# Nanobody design against a DUF4160 domain-containing protein

The target is a DUF4160 domain-containing protein from Bacteriovoracaceae.

Target sequence: MPKLYEYKGLVIFFYSNEHEPIHVHAQYGDTEGKIEIVLLMGQIVGLKYERVTGRKSLNRSKRLQFEKLVKVLADEIVQSWINYFVLHKKIITKKIDLKL

Starting nanobody, numbered sequentially along the chain: QVQLQESGGGLVQAGGSLRLSCAASGNIFSFNLMGWYRQAPGKERELVASIVRNGLTDYADSVKGRFTISRDNAKNTVYLQMNSLKPEDTAVYYCAAEQFRLSPSTNRYTRVGTYWGQGTQVTVSS

Predicted complex (target, then binder):
């Protein structure tokens, strides 16, 4: 499980066997959500929050924190996805103690 | 030293338009986030619109569909196009920029700085 960030108790990660479209997941306790990073011709054009089937949804506060983190760091998340799934590089977890 | 300078404020009739500009003294691509805030008399400063380095934007509900934030990297300038102005939009508008840095020794993000302009007055008359 490649963990990308730790942020306000959220763990932000990829599942090891994912493929396009690019999704990033957030876990907080027994709750989880995911965001699709929407690309058009290599450009980030949008984000789509989705429930994870079979999992409890993030509460509103944690969902908003997750959405803000992904918005601010979407470029880096896309590069991490490429690094892990295409280039087979390991992910080094980054800690975010500041409010985004 | 980073400096932000707002311009484009003024007096306008309701229904009118203004375009605010925020010129930066440094390379604006070095900021993770830039945005516009406003403060009306007796109220707290509130976020109006923001633009992330990657181009994604966010807006306060009260301005969605009326205001557009944009960026021109070649001119080191961020804009706020304000259309369909209402008297409730009367405020001092501030440009802000935030910069984060990843510490390579701890893999931890820290805030390098938050920078503010001096503000520009927008007054919307009925």
């Amino acid at each position: 499980m490649p963990k990308l960030y730790e942020y306000k108790g959220l763990v932000i990660f990829f599942y090891s066997n994912e493929h396009e479209p690019i999704h990033v997941h957030a876990q907080y306790g027994d709750t989880e959500g995911k965001i699709e990073i929407v690309l058009l011709m290599g450009q980030i054009v949008g984000l789509k929050y989705e429930r994870v089937t079979g999992r409890k949804s993030l509460n509103r506060s944690k969902r908003l924190q997750f959405e803000k983190l992904v918005k601010v760091l979407a470029d880096e998340i896309v590069q991490s996805w490429i690094n892990y799934f295409v280039l087979h590089k390991k992910i080094i977890t980054k800690k975010i103690d500041l409010k985004l | 030293q980073v400096q932000l300078q707002e311009s484009g404020g003024g007096l306008v009739q309701a229904g009118g338009s203004l375009r605010l500009s925020c010129a930066a003294s440094g390379n604006i691509f070095s900021f993770n986030l830039m945005g516009w805030y406003r403060q009306a008399p007796g109220k707290e400063r509130e976020l109006v619109a923001s633009i992330v380095r990657n181009g994604l934007t966010d807006y306060a509900d009260s301005v969605k569909g009326r205001f557009t934030i944009s960026r021109d990297n070649a001119k080191n300038t961020v804009y706020l196009q304000m259309n369909s102005l209402k008297p409730e939009d009367t405020a001092v508008y501030y440009c802000a920029a935030e910069q984060f840095r990843l510490s390579p020794s701890t893999n931890r993000y820290t805030r390098v700085g938050t920078y503010w302009g001096q503000g520009t007055q927008v007054t919307v008359s009925s």

All structures and binding effects described here are computed, not measured.

Variant 1. The mutation is N54E, and predicted binding worsens sharply. The binder's Asn54, in CDR2, hydrogen-bonds to the backbone of target Lys71 and lies against Asp75. Glutamate yields no reliable pose, plausibly because it brings negative charge next to that aspartate. The starting sequence remains the working design.

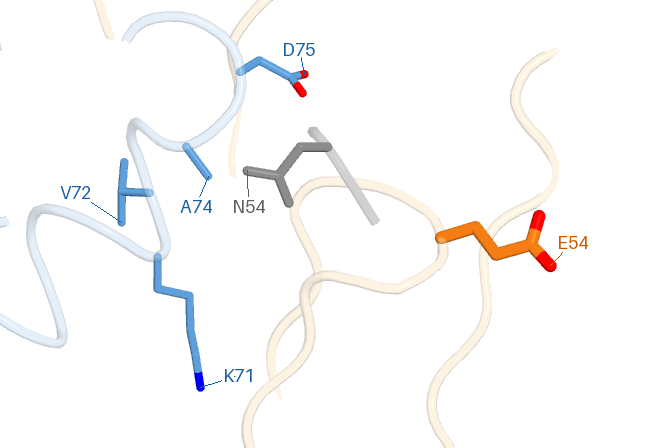
N54E laid onto the earlier pose near target Lys71, Val72 and Asp75, with the old side chain gray, the new one orange and target residues blue. In every panel, a dashed line is a polar contact in that particular model; the description keeps to bonds found in a majority of the models.

Variant 2. Consider L102Y/T114E, both in CDR3. The pair helps predicted binding and enters the working design. Tyr102 rests on target Lys94, as leucine did, while neither residue at 114 makes steady contact. Elsewhere, binder Ser50, Asn54 and Glu98 gain polar bonds to target Lys71, Asp75 and Lys68, respectively, while other contacts with Lys71 and Leu100 lapse. Neither mutation can be credited separately.

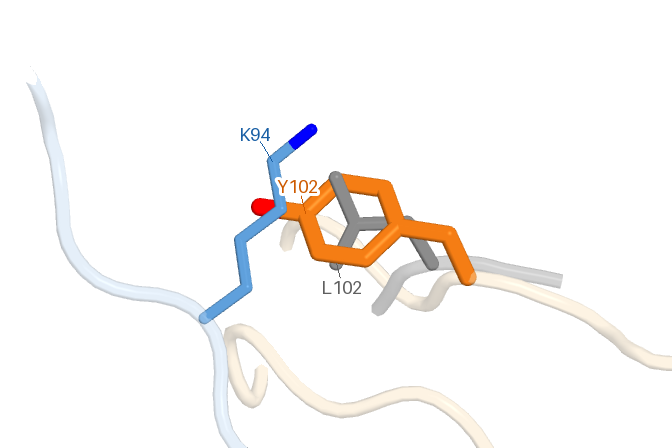
L102Y beside target Lys94.

Variant 3. Bottom line on V52T/T110R: much poorer predicted binding, so both are dropped. In CDR2, Val52 touches target Lys71 and Val72, whereas the more polar threonine keeps only Lys71. In CDR3, Thr110 sits against target Asp97, while arginine merely grazes Asp97 and Leu98. Either loss could contribute.

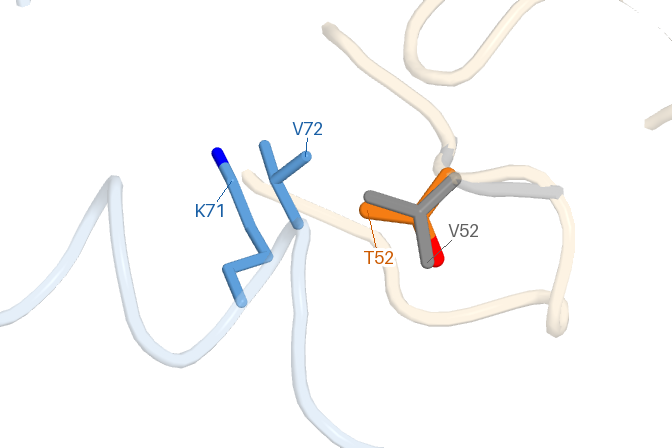
V52T with target Lys71 and Val72.

Variant 4. With L33I/T110R, modelled binding worsens greatly, and the working design stands. Leu33, in CDR1, brushes target Lys68, Lys71 and Val72; isoleucine brushes only Val72. Arg110 again makes little contact. Despite gains elsewhere, the hydrogen bonds from binder Ser50 and Asn54 to target Lys71 and Asp75 disappear, suggesting that CDR2 sits less well.

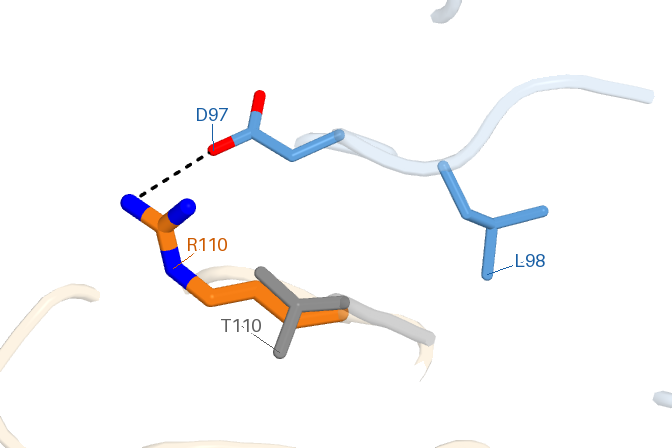
T110R near target Asp97 and Leu98.

Variant 5. Take Y109N, in CDR3. It badly hurts predicted binding and is discarded. Tyr109 nestles against target Leu73 and Ile96, hydrogen-bonds to Glu76, and pairs its backbone with Lys95 and Asp97. Asparagine gives no dependable pose, probably lacking the reach and nonpolar surface to replace the ring.

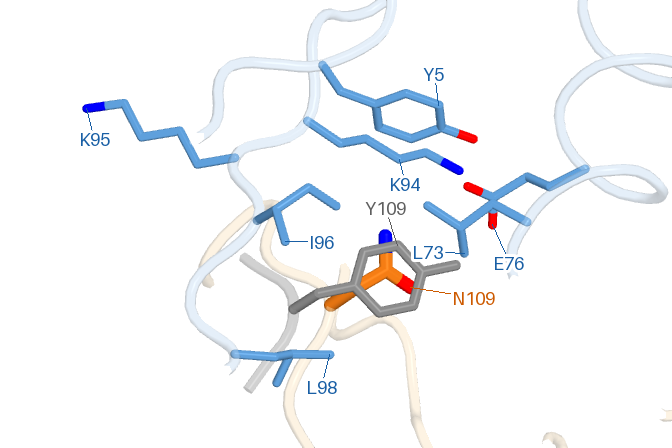
Y109N among target Leu73, Glu76, Lys95 and Ile96.

Variant 6. The verdict on Y109T: far poorer predicted binding, so tyrosine stays. Again the complex cannot be modelled with confidence. Threonine has a hydroxyl, but is presumably too short to reach target Glu76 or fill the space by Leu73 and Ile96.

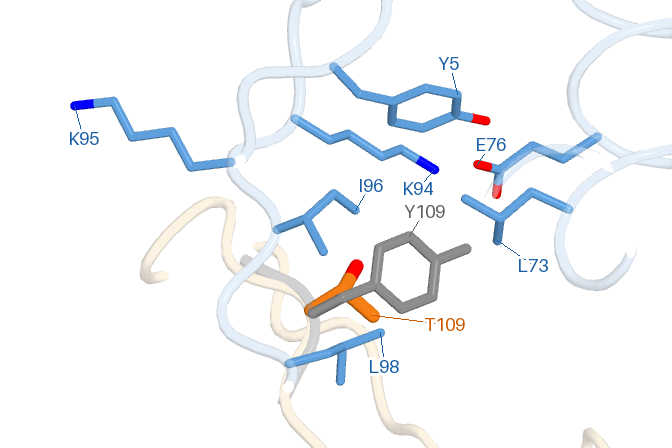
Y109T among target Leu73, Glu76, Lys95 and Ile96.

Variant 7. For N32S/L56F, computed binding worsens steeply, and neither mutation is kept. In CDR1, serine gives up Asn32's contact with target Val72. In CDR2, Leu56 touches target Leu47, and phenylalanine extends to Ile44 and Lys71. However, binder Ser50 loses its bond to Lys71, and Asn54 trades Asp75 for the Lys71 backbone. The larger ring may displace the loop, though Ser32 could also be responsible.

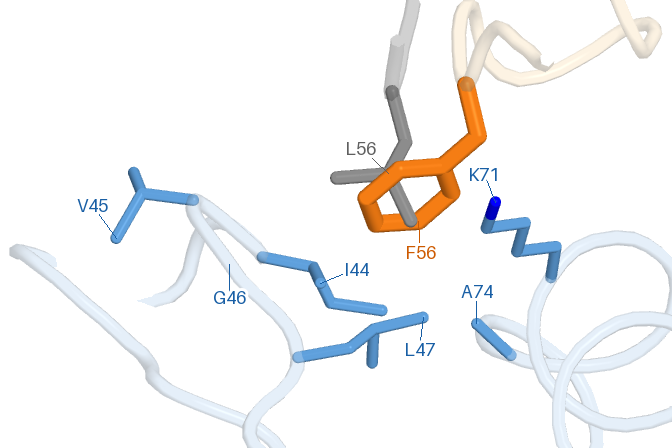
L56F against target Ile44, Leu47 and Lys71.

Variant 8. Consider R111T, in CDR3. It helps predicted binding and joins the working design. Arg111 touches target Leu98 and hydrogen-bonds to the Lys99 backbone, but sits close to the positive Lys68. Threonine keeps the hydrogen bond without the charge, which likely relieves repulsion. Binder Tyr109 also picks up Leu98, and Glu114 forms a salt bridge with Lys99.

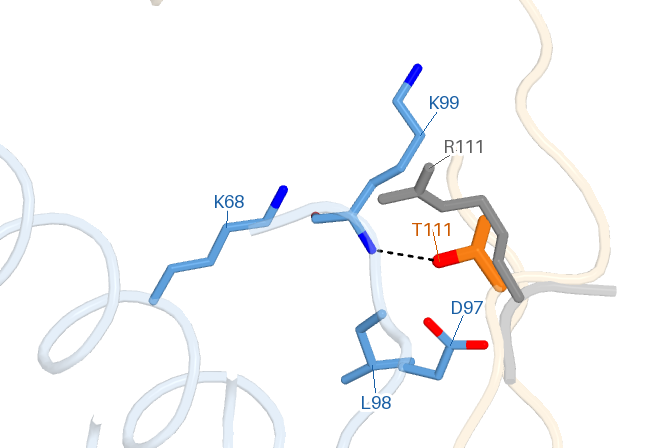
R111T with target Lys68, Leu98 and Lys99.

Variant 9. Bottom line on T110R alone: predicted binding is essentially unaffected, and it is not adopted. Both side chains only skim target Asp97 and Leu98. This points toward V52T and L33I as the costly mutations in variants 3 and 4, although the working design has changed since then.

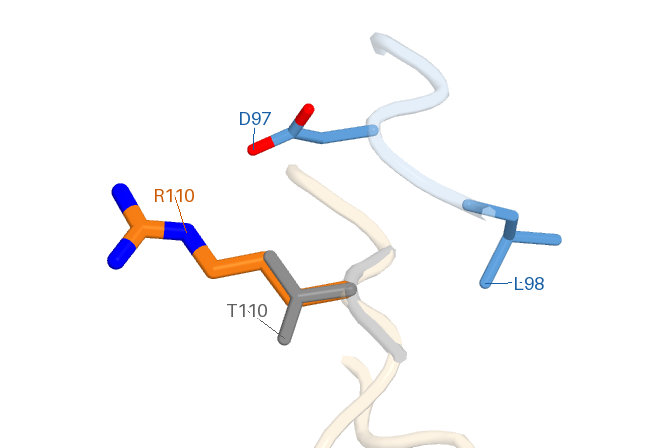
T110R beside target Asp97 and Leu98.

Variant 10. With L33G/V52I, predicted binding worsens greatly, and both are dropped. Glycine, having no side chain, loses Leu33's contact with target Val72. Ile52 adds Val72 to valine's contact with Lys71, but binder Ser50, Asn54 and Leu56 lose contacts with target Lys71, Asp75 and Ile44. A gap at 33, crowding at 52, or both could explain this.

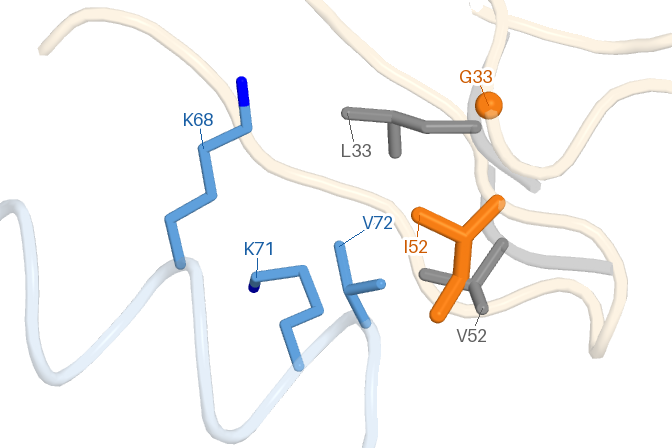
L33G/V52I facing target Lys68, Lys71 and Val72.

Variant 11. Take N54R. It makes little difference to predicted binding, so Asn54 stays. Arginine still lies against target Asp75 and replaces asparagine's hydrogen bond with a salt bridge. Together with variant 1, this suggests that the position accepts a neutral or positive partner for the aspartate, but not another acid.

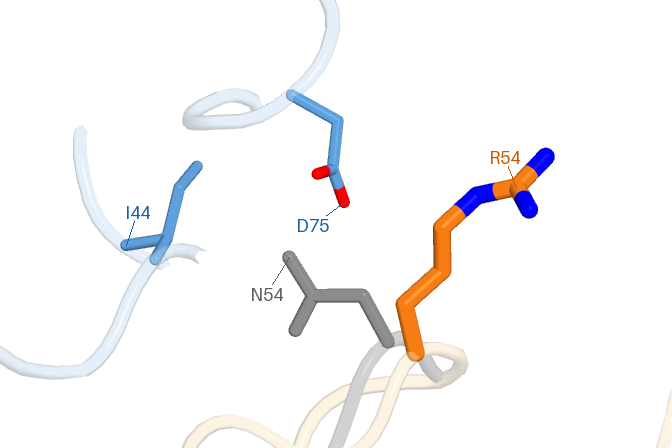
N54R near target Ile44 and Asp75.

Variant 12. The verdict on R108Y, in CDR3: poorer predicted binding, so it is set aside. Arginine and tyrosine both lie across target Lys95 and Asp97, and the contacts do not explain the decline.

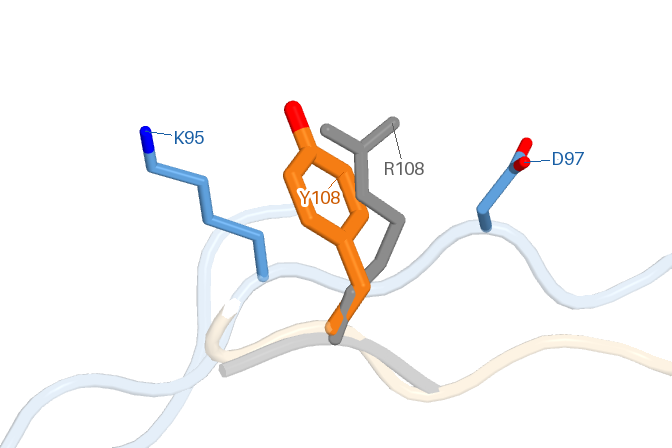
R108Y over target Lys95 and Asp97.

Variant 13. For T110V/E114D, modelled binding holds, and the working design is unchanged. Valine, like threonine, makes only glancing contact with target Asp97 and Leu98. Asp114 preserves glutamate's salt bridge to target Lys99, so the shorter acid seems sufficient.

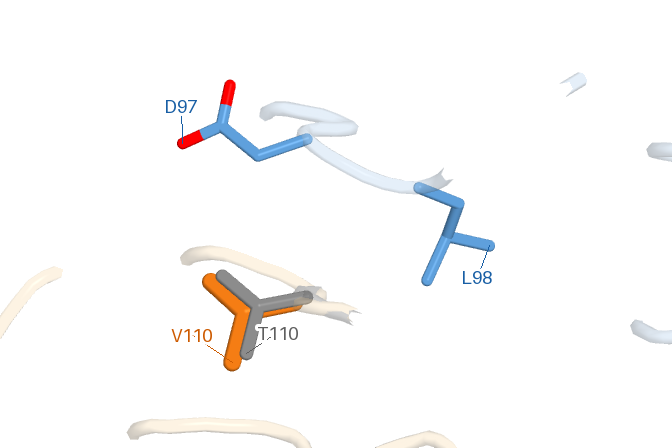
T110V near target Asp97 and Leu98.

Variant 14. Consider F100Q/R108T, both in CDR3. The pair leaves predicted binding about level and is not kept. Gln100 retains phenylalanine's contacts with target Val72 and Leu98, while Thr108 keeps Lys95 but loses Asp97. Binder Thr111 gains contacts along target Asp97 to Lys99, and Leu33 loses Val72. Gains and losses may cancel.

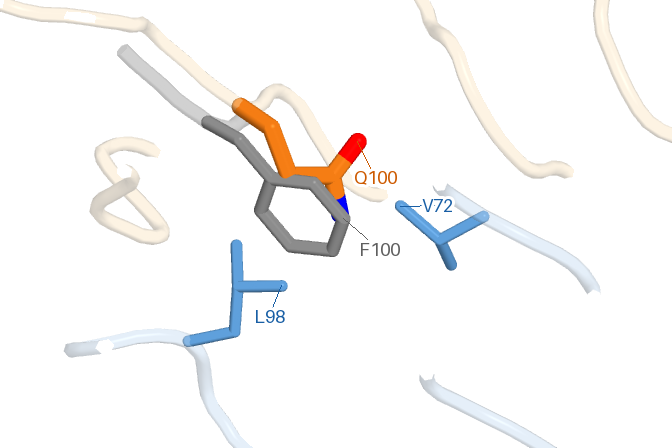
F100Q against target Val72 and Leu98.

Variant 15. Bottom line on T110V alone: predicted binding is about the same, and Thr110 stays. Contact with target Asp97 and Leu98 remains marginal, so the threonine hydroxyl appears dispensable.

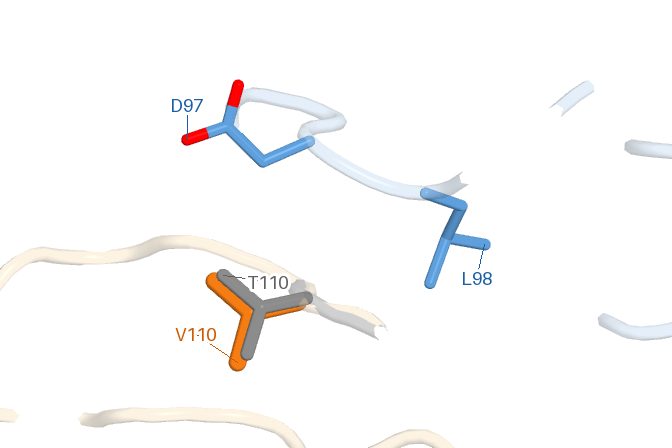
T110V beside target Asp97 and Leu98.

Variant 16. With R108P, computed binding worsens sharply, and arginine is retained. Proline touches target Lys95 but not Asp97, and the neighboring binder Asn107 loses its backbone hydrogen bond with Lys95. Thr108 also gave up Asp97 in variant 14 without a net cost, so the likelier cause is proline's rigid ring disturbing the backbone pairing.

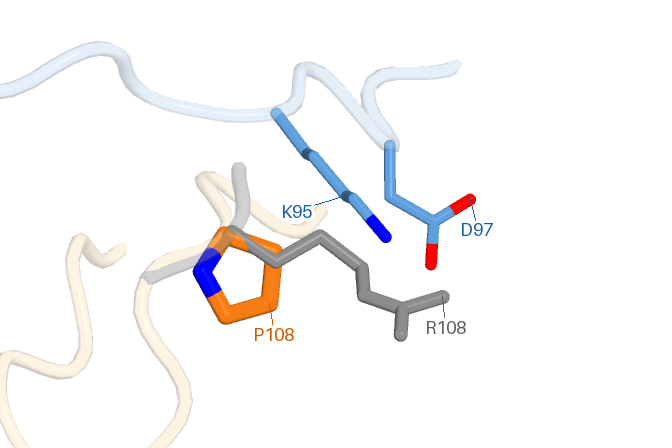
R108P by target Lys95 and Asp97.

Variant 17. Take F100W. It helps predicted binding and becomes part of the working design. Phenylalanine covers target Val72 and Leu98, and tryptophan extends to Leu73 and Leu100. Filling more of this nonpolar patch apparently outweighs the loss of binder Tyr109's packing against Glu76 and Leu98 and of Thr111's hydrogen bond to Lys99.

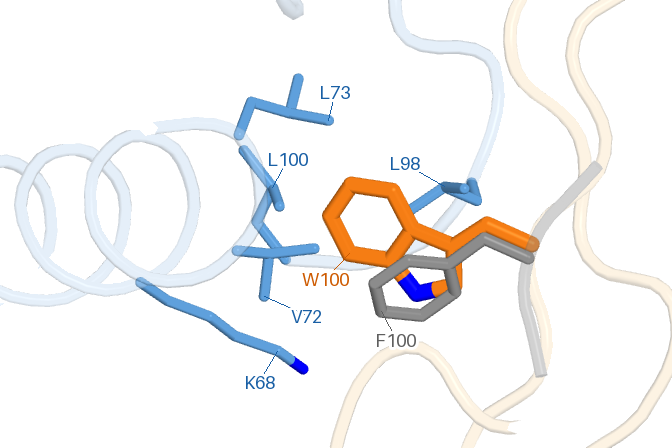
F100W among target Val72, Leu73, Leu98 and Leu100.

Variant 18. The verdict on L33F: predicted binding is essentially unaffected, so Leu33 stays. Phenylalanine keeps leucine's contact with target Val72 and adds Lys68. There appears to be room for a ring here, but little benefit from it.

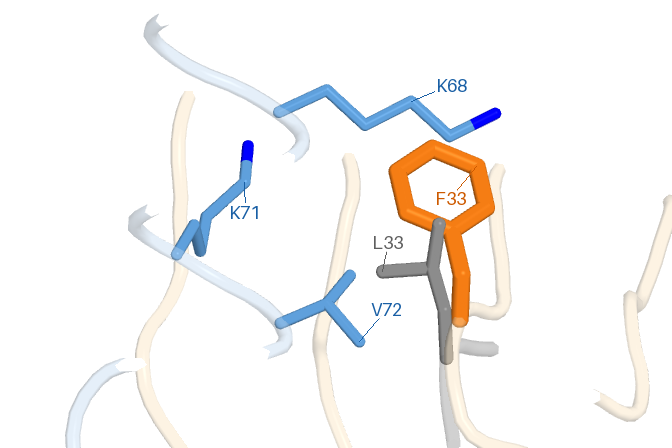
L33F facing target Lys68, Lys71 and Val72.

The best design overall is variant 17, carrying F100W/L102Y/R111T/T114E. Its interface is confidently modelled, and its predicted binding is far better than that of the starting nanobody.

Final sequence: QVQLQESGGGLVQAGGSLRLSCAASGNIFSFNLMGWYRQAPGKERELVASIVRNGLTDYADSVKGRFTISRDNAKNTVYLQMNSLKPEDTAVYYCAAEQWRYSPSTNRYTTVGEYWGQGTQVTVSS

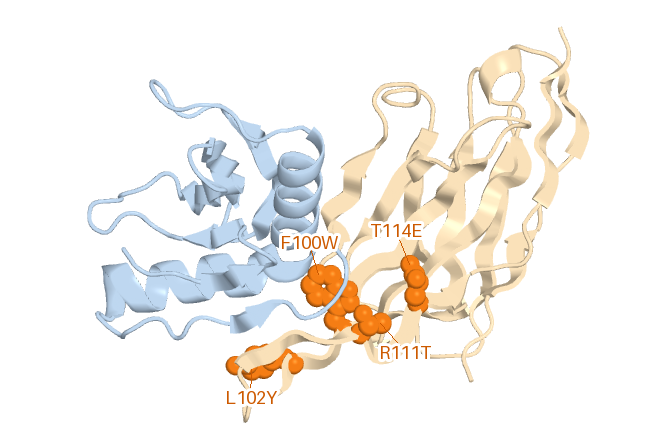
The final complex, with the target pale blue, the binder pale orange and the side chains that differ from the start as orange spheres.

Against this target, the predictions favor a binder anchored by aromatic side chains in CDR3. Tyrosine at 109 combines packing on target Leu73 and Ile96 with a hydrogen bond to Glu76, and tryptophan at 100 covers Val72, Leu73, Leu98 and Leu100. The backbone of binder residues 107 and 109 pairs with target Lys95 and Asp97, while Tyr102 rests on Lys94.

Along the target helix, the favored design sets Ser50 and Asp58 against Lys71, Glu98 against Lys68, and asparagine or arginine at 54 against Asp75. Nonpolar contact comes from binder Val52 on Lys71 and Val72, Leu56 on Ile44 and Leu47, and leucine or phenylalanine at 33 on Val72. Binder position 110 is tolerant, and 111 does better with neutral threonine than with arginine near target Lys68.

The predictions argue against an acid at binder position 54, small polar residues at 109, and proline or, less strongly, tyrosine at 108. Changes at 32, 52 and 56, and isoleucine or glycine at 33, also call for caution, although they were tested only in pairs.